Researcher: This site on L-2,4-diaminobutyric acid acetyltransferase from Actinomycetes asks a binder to hydrogen-bond with exposed strand edges while fitting a mixture of greasy and polar side chains.

The target is: MWRIARDSQTLDLNSSYAYILFARDFASTCRVAVVDGEIAGFVIGYRRPETPDTVFVWQVAVDEAFRGLGLAGRMLDSLVEDGVADGSIRMLETTITDDNPASQRTFASFAARWGGASVTVRPLFERDHFPEEGEHEPEPLYEIGPLAAQH

The starting 75-residue minibinder is: MNLTIKIVENLKELLKIFEVLYDIFKNDEFDKWPMLSQSGTRHLSKEQMLRFLEMMISMLEKAKKIEEALAAASQ

Predicted starting complex, target first:
């Protein structure tokens, strides 16, 4: 019993080193908007391992109380700005359902700002791809690029 | 009003972001936090998303404690 607990503790420490290393690299594709010391918005994203010049945006949220400040657009611009400038980022991808016109407008505006980038929509997740009984909207993939520096 | 857009710099900030995301899903606060990605329509149910976020938060809390302990041991 004690040996199992000790071995578990050792595995937790090794896992935590991996998490520290991974989380530091992951944080580089995350953004936060802070207003008066409070989180007002965030972006959670990552570079796609097979196409590392593509950043996938997993979550974008903005506190409704801070609407009208362009926070989503500004965080997305911050996310790609340095990588577009040095050529390491060429594409942005995300999933947007058909019933989210605010998101569709935000990413369309983003594409326009980054060189009039093309927005290609293709199936990625269909309703019948989800194995649990829960009902989910289809999640089409929005591919936005090539991204070019703003003028 | 002091507004900053910044890269997430440390485990404390990353943990806070996941805690906010967890609270949004747990409490159905999507009116307060309009999600631009269809987080509620991802390939996970709400329950599966909450379990995933709980796992992420737990692992980030452990990593943060170990980072703090390593820093203290370096003193």
């Amino acid at each position: 019993m004690w040996r199992i607990a000790r071995d578990s503790q050792t595995l937790d420490l090794n896992s935590s080193y991996a998490y520290i290393l991974f989380a530091r690299d992951f944080a580089s594709t995350c953004r936060v908007a802070v207003v008066d010391g409070e989180i007002a918005g965030f972006v959670i994203g990552y570079r796609r391992p097979e196409t590392p010049d593509t950043v996938f945006v997993w979550q974008v949220a903005v506190d409704e109380a801070f609407r009208g400040l362009g926070l989503a657009g500004r965080m997305l611009d911050s996310l790609v700005e340095d990588g577009v400038a040095d050529g390491s980022i060429r594409m942005l991808e995300t999933t947007i359902t058909d019933d989210n016109p605010a998101s569709q407008r935000t990413f369309a505006s983003f594409a326009a700002r980054w060189g009039g980038a093309s927005v290609t929509v293709r199936p990625l997740f269909e309703r019948d791809h989800f194995p649990e009984e829960g009902e989910h909207e289809p999640e089409p993939l929005y591919e936005i690029g090539p991204l070019a520096a703003q003028h | 009003m002091n507004l900053t857009i910044k890269i997430v710099e440390n485990l404390k900030e990353l943990l806070k972001i996941f805690e906010v995301l967890y609270d949004i899903f747990k409490n159905d606060e999507f009116d307060k936090w309009p999600m631009l990605s269809q987080s509620g329509t991802r390939h996970l149910s709400k329950e599966q998303m909450l379990r995933f976020l709980e796992m992420m938060i737990s692992m980030l809390e452990k990593a943060k404690k170990i980072e703090e302990a390593l820093a203290a041991a370096s003193q």

Modeller: All structures and outcomes here are computed predictions, not measurements. Changes are always on the binder, and the residues they contact are the target's.

Researcher: Binder L21, in the first helix, touches target F42 and W58, and M59, in the second, touches Y19. Should we expect L21F+M59L to improve binding?

Modeller: No, expect a decline. Both keep their partners and F21 adds Q59, but binder V20 leaves F42 and binder M49 leaves W58. The ring may crowd this patch, though either change could be responsible.

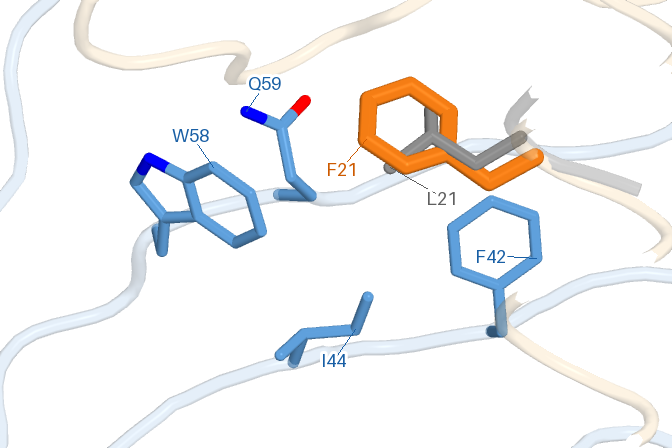
L21F near F42, W58 and Q59, with the old side chain gray, the new orange and target residues blue. These views use one predicted model apiece and draw its polar contacts as dashes; only those that persist from model to model count as bonds in the text.

Researcher: Binder loop residue M35 rests on A61, and second-helix I66 on S16. What's the likely effect of M35S+I66V?

Modeller: Likely a loss in binding. V66 adds I20, but S35 only grazes V60 through V62. Serine may be too short to replace methionine's packing.

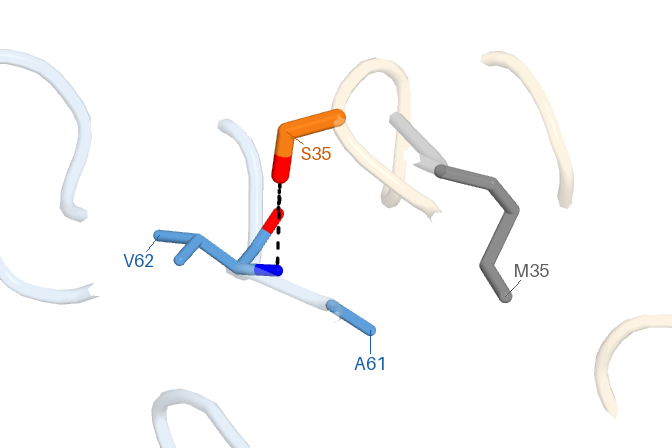
M35S near target A61 and V62, with the old binder laid onto the new pose.

Researcher: Binder M35 meets A61, and second-helix L70 meets Y17. Is M35S+L70V better, worse or a tie?

Modeller: Predicted worse. S35 hydrogen-bonds to the V62 backbone, while V70 has no lasting contact. Both M35S designs decline, casting suspicion on serine without isolating it.

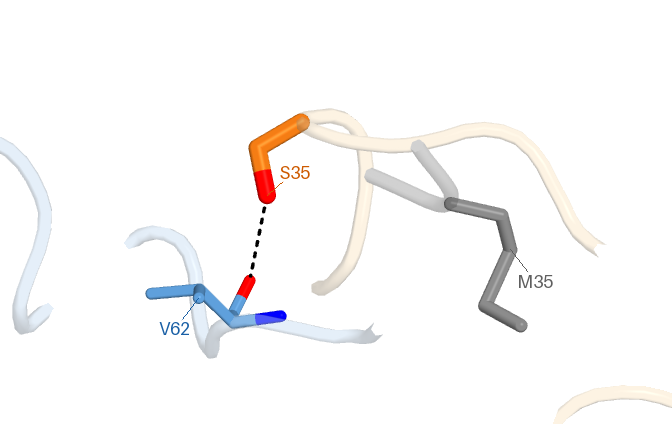
M35S beside target V62, with the old binder laid onto the new pose.

Researcher: Binder T4 pairs its strand backbone with V34, and first-helix I17 touches V32, F42 and I44. Is binding impaired by T4W+I17F?

Modeller: Yes, severely, in the prediction. Both keep their contacts, W4 adding packing on V34 and F17 on C30, yet binder K6, K16 and V20 lose packing. The added bulk probably displaces neighbours.

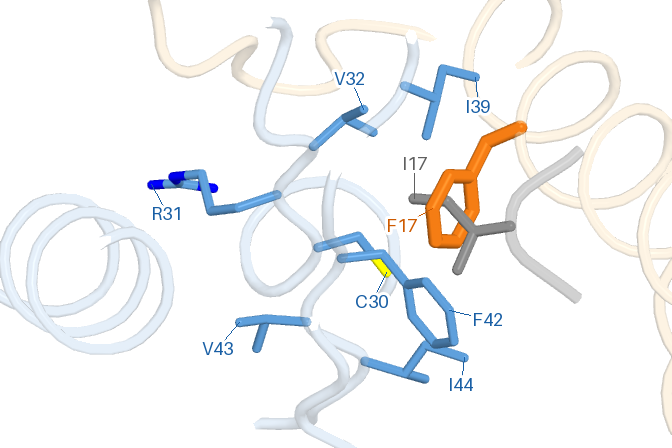
I17F among target C30, V32, F42 and I44.

Researcher: Binder strand residue I5 sits against A33, R74 and M75, and second-helix F52 against W58. Would I5R+F52Y improve things?

Modeller: No, expect a steep decline, with no reliable placement of the binder. Arginine may suit that partly greasy spot poorly, especially beside positive R74, but there are no contacts to confirm it.

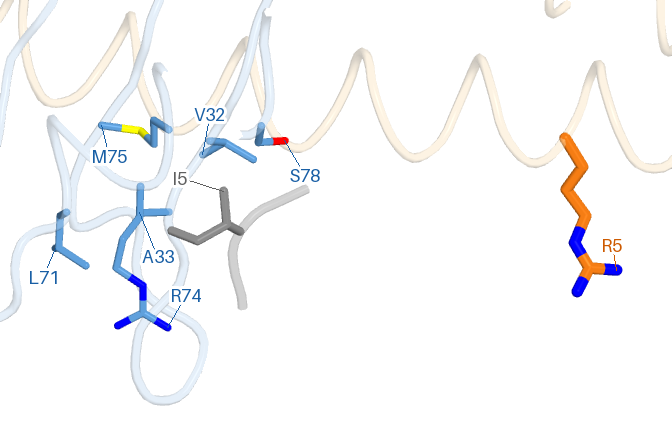
I5R laid onto the earlier pose, near target A33, R74 and M75.

Researcher: Binder F18, in the first helix, covers F26 and I44, while E67, in the second, skims I20. What should F18M+E67R do?

Modeller: Likely weaken binding. R67 settles against I20, but M18 loses F26 and hardly reaches I44. Losing the aromatic ring plausibly outweighs the gain.

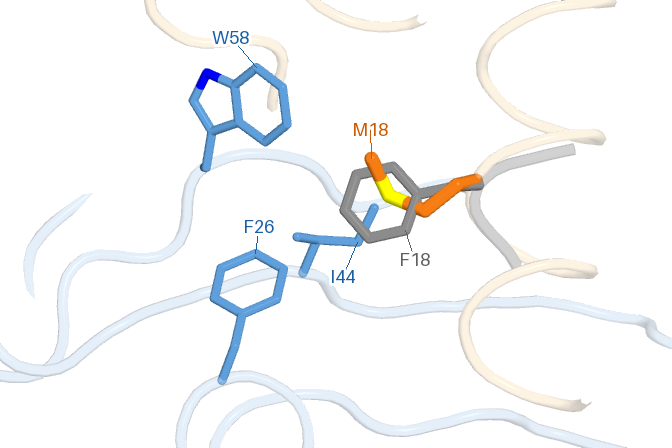
F18M near target F26, I44 and W58.

Researcher: On the binder's strands, I7 touches R31 and S37 hydrogen-bonds to the T95 backbone. How would you tag I7K+S37A?

Modeller: Predicted better, so it becomes the current lead. K7 adds S28. A37 trades its bond for backbone pairing with V60 and packing on Q59, V60 and F107. Alanine may seat the strand more closely, though the credit cannot be divided.

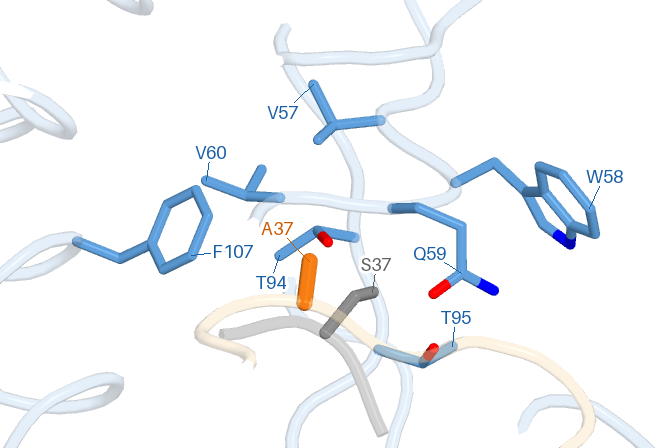
S37A among target Q59, V60, T95 and F107.

Researcher: In the current lead, binder I66 touches S16 and I20. Does I66E impair binding?

Modeller: Not at all; predicted binding is enhanced, and the change stays. E66 keeps the same partners, and binder S39 loses a backbone bond to T95, so the contacts don't explain the gain.

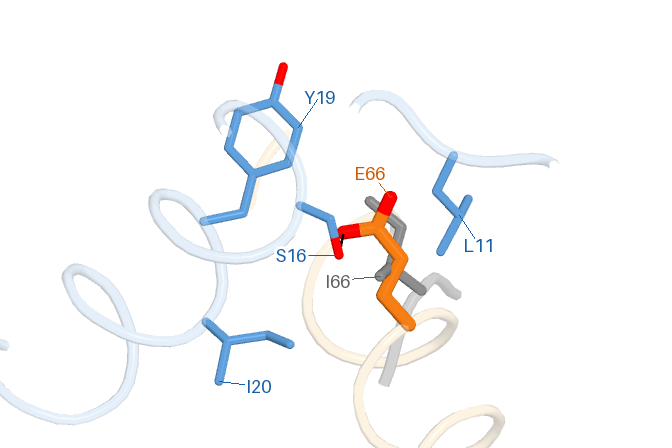
I66E near target S16, Y19 and I20.

Researcher: Binder K7 lies against S28 and R31. If we introduced K7W, should we expect improvement?

Modeller: No, expect a large decline. W7 keeps only R31, and binder I17 loses V32. A rigid ring probably fits this polar spot less well than flexible lysine.

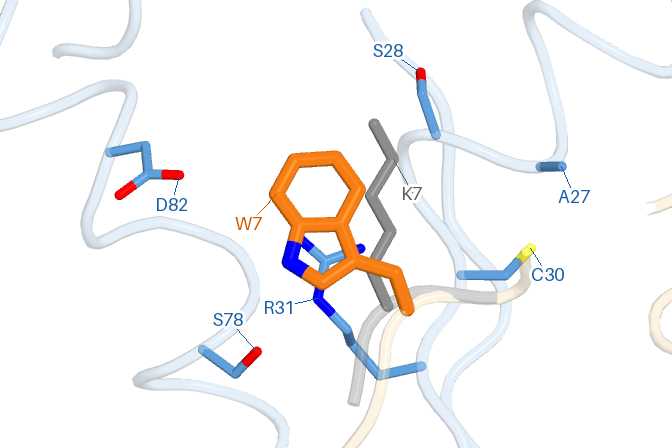
K7W beside target S28 and R31.

Researcher: Binder loop residue V8 touches A27, C30 and R31, pairing backbones with C30. M35 touches Q59 and A61, its backbone bonding to N100. What's the likely effect of V8L+M35N?

Modeller: Likely a heavy loss. L8 loses the C30 bond, N35 makes only glancing contacts, and binder P34 stops pairing with V62. Either change may be disturbing backbone alignment.

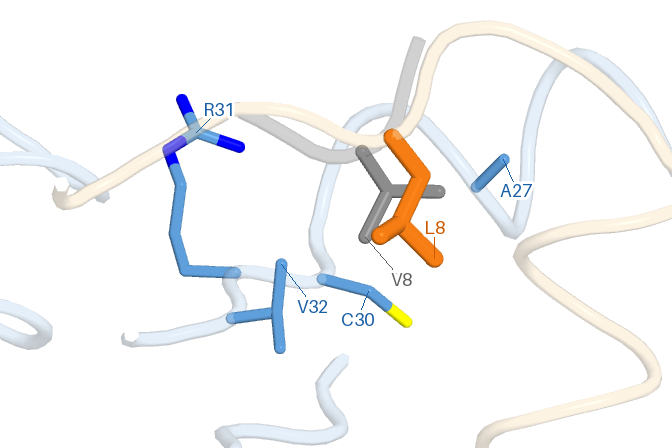
V8L among target A27, C30, R31 and V32.

Researcher: In a binder loop, S39 packs against F56, W58 and T95, with hydrogen bonds to V57, W58, T94 and T95. R42 touches E137 and E139. Is S39G+R42P better, worse or tied?

Modeller: A predicted tie, so the current lead stands. G39 bonds through its backbone to W58 and Q59, and P42 keeps E139. These side chains seem dispensable, perhaps because backbone pairing survives.

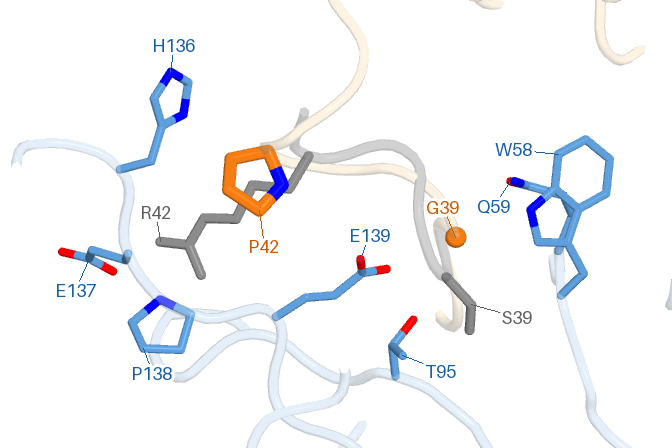
S39G+R42P near target W58, Q59, T95 and E139.

Researcher: In the binder's first helix, L11 touches A23 and F25 brushes Q59. Is binding impaired by L11A+F25Y?

Modeller: No, it's expected to strengthen, and this becomes the current lead. A11 scarcely reaches A23, Y25 hydrogen-bonds to Q59, and binder F18 gains W58. Tyrosine's hydroxyl suits glutamine's amide, though alanine may contribute too.

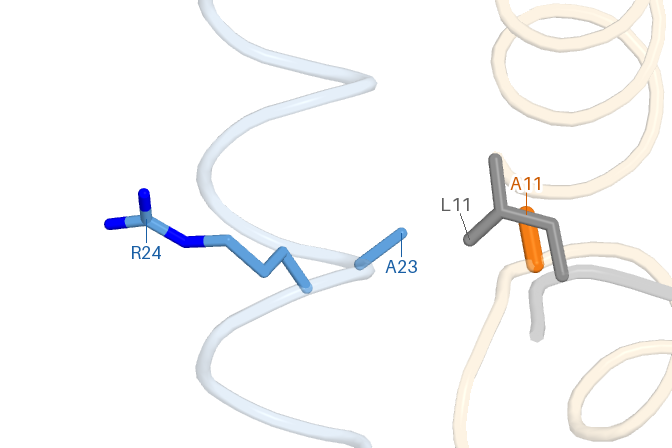
L11A beside target A23 and R24.

Researcher: Binder F18 now contacts F26, I44 and W58, and L21 contacts F42, W58 and Q59. Should F18E+L21P help?

Modeller: No, expect a sharp decline, without a trustworthy bound structure. Glutamate would bury charge in a greasy patch, and proline likely disrupts the helix.

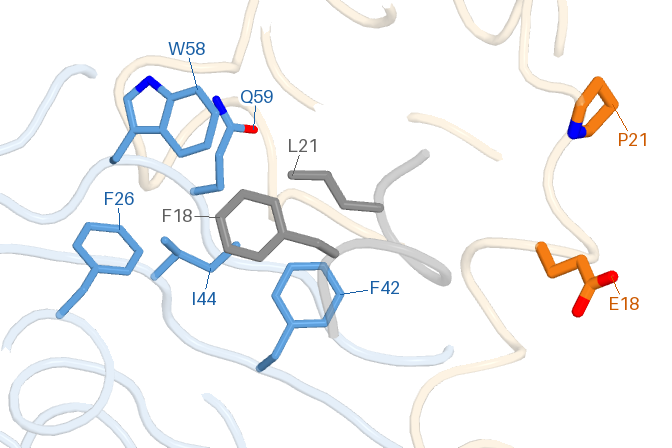
F18E+L21P laid onto the earlier pose, near target F26, F42, I44 and W58.

Researcher: Binder K7 meets S28 and R31, and L21 meets F42, W58 and Q59. What would K7L+L21K do?

Modeller: Likely weaken binding greatly. L7 keeps both partners. K21 bonds to Q59 but abandons both aromatics, and binder Y25 loses its Q59 bond, pointing toward the new lysine.

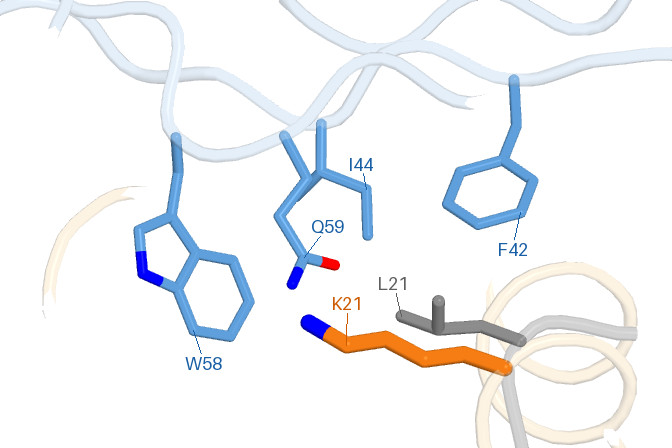
L21K near target F42, W58 and Q59.

Researcher: Binder L21 has those same partners, and loop residue H43 touches F130 and E139. How does L21K+H43I rate?

Modeller: Far worse, as modelled. I43 shifts to F125. K21 keeps W58, but again loses F42 and bonds to Q59 in place of binder Y25. The repetition suggests charge is unwelcome here, though neither design isolates it.

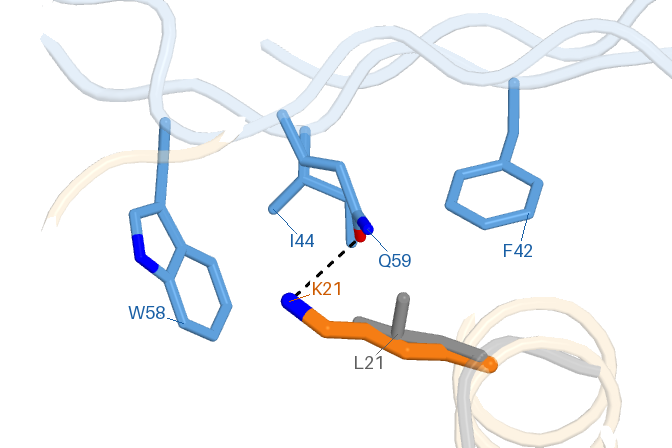
L21K among target F42, I44, W58 and Q59.

Researcher: Binder loop residue W33 spans I39, A40, F42 and A61 through D63. Does W33Y impair binding?

Modeller: No, predicted binding is preserved, and the current lead is unchanged. Y33 keeps only D63, while binder M35 gains V60. The contacts don't explain why so much packing can go.

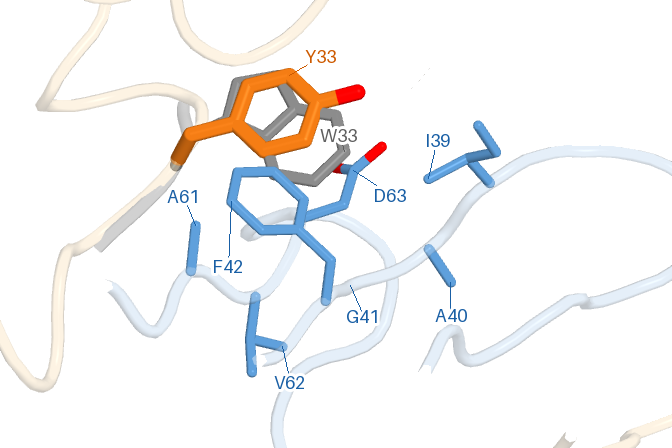
W33Y near target I39, F42, A61 and D63.

Researcher: Which design ranks best overall?

Modeller: The one carrying I7K+L11A+F25Y+S37A+I66E, predicted to bind far better than the start, with a confidently modelled interface.

Its sequence is: MNLTIKKVENAKELLKIFEVLYDIYKNDEFDKWPMLAQSGTRHLSKEQMLRFLEMMISMLEKAKKEEEALAAASQ

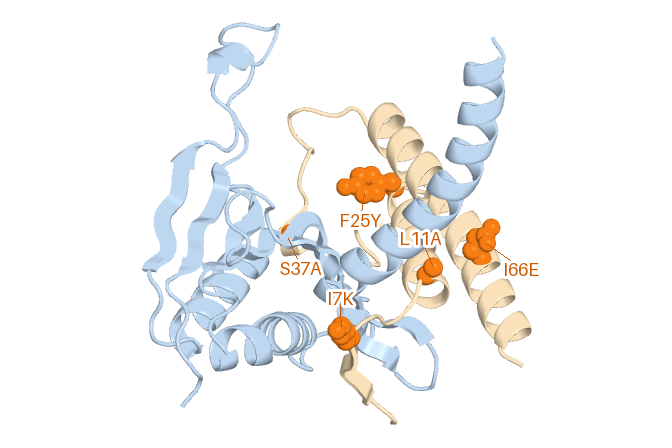
The final complex, with the target pale blue, the binder pale orange and changed side chains as orange spheres.

Researcher: What does this target want from a binder?

Modeller: The predictions favor two stretches of backbone pairing: binder residues 2 to 8 along target C30 to D36, and 32 to 39 along target W58 to E64. Between them, hydrophobic binder I17, F18 and L21 cover target F26, F42, I44 and W58.

On the binder, they favor glutamate at 66 and lysine over tryptophan at 7. Paired changes suggest alanine at 11 and 37, tyrosine at 25, and keeping I5, V8 and M35, while 33, 39 and 42 tolerate the substitutions tried. They argue against extra bulk at 8, 17 or 21, short polar residues at 35, charge at 5, 18 or 21, and proline within the first helix.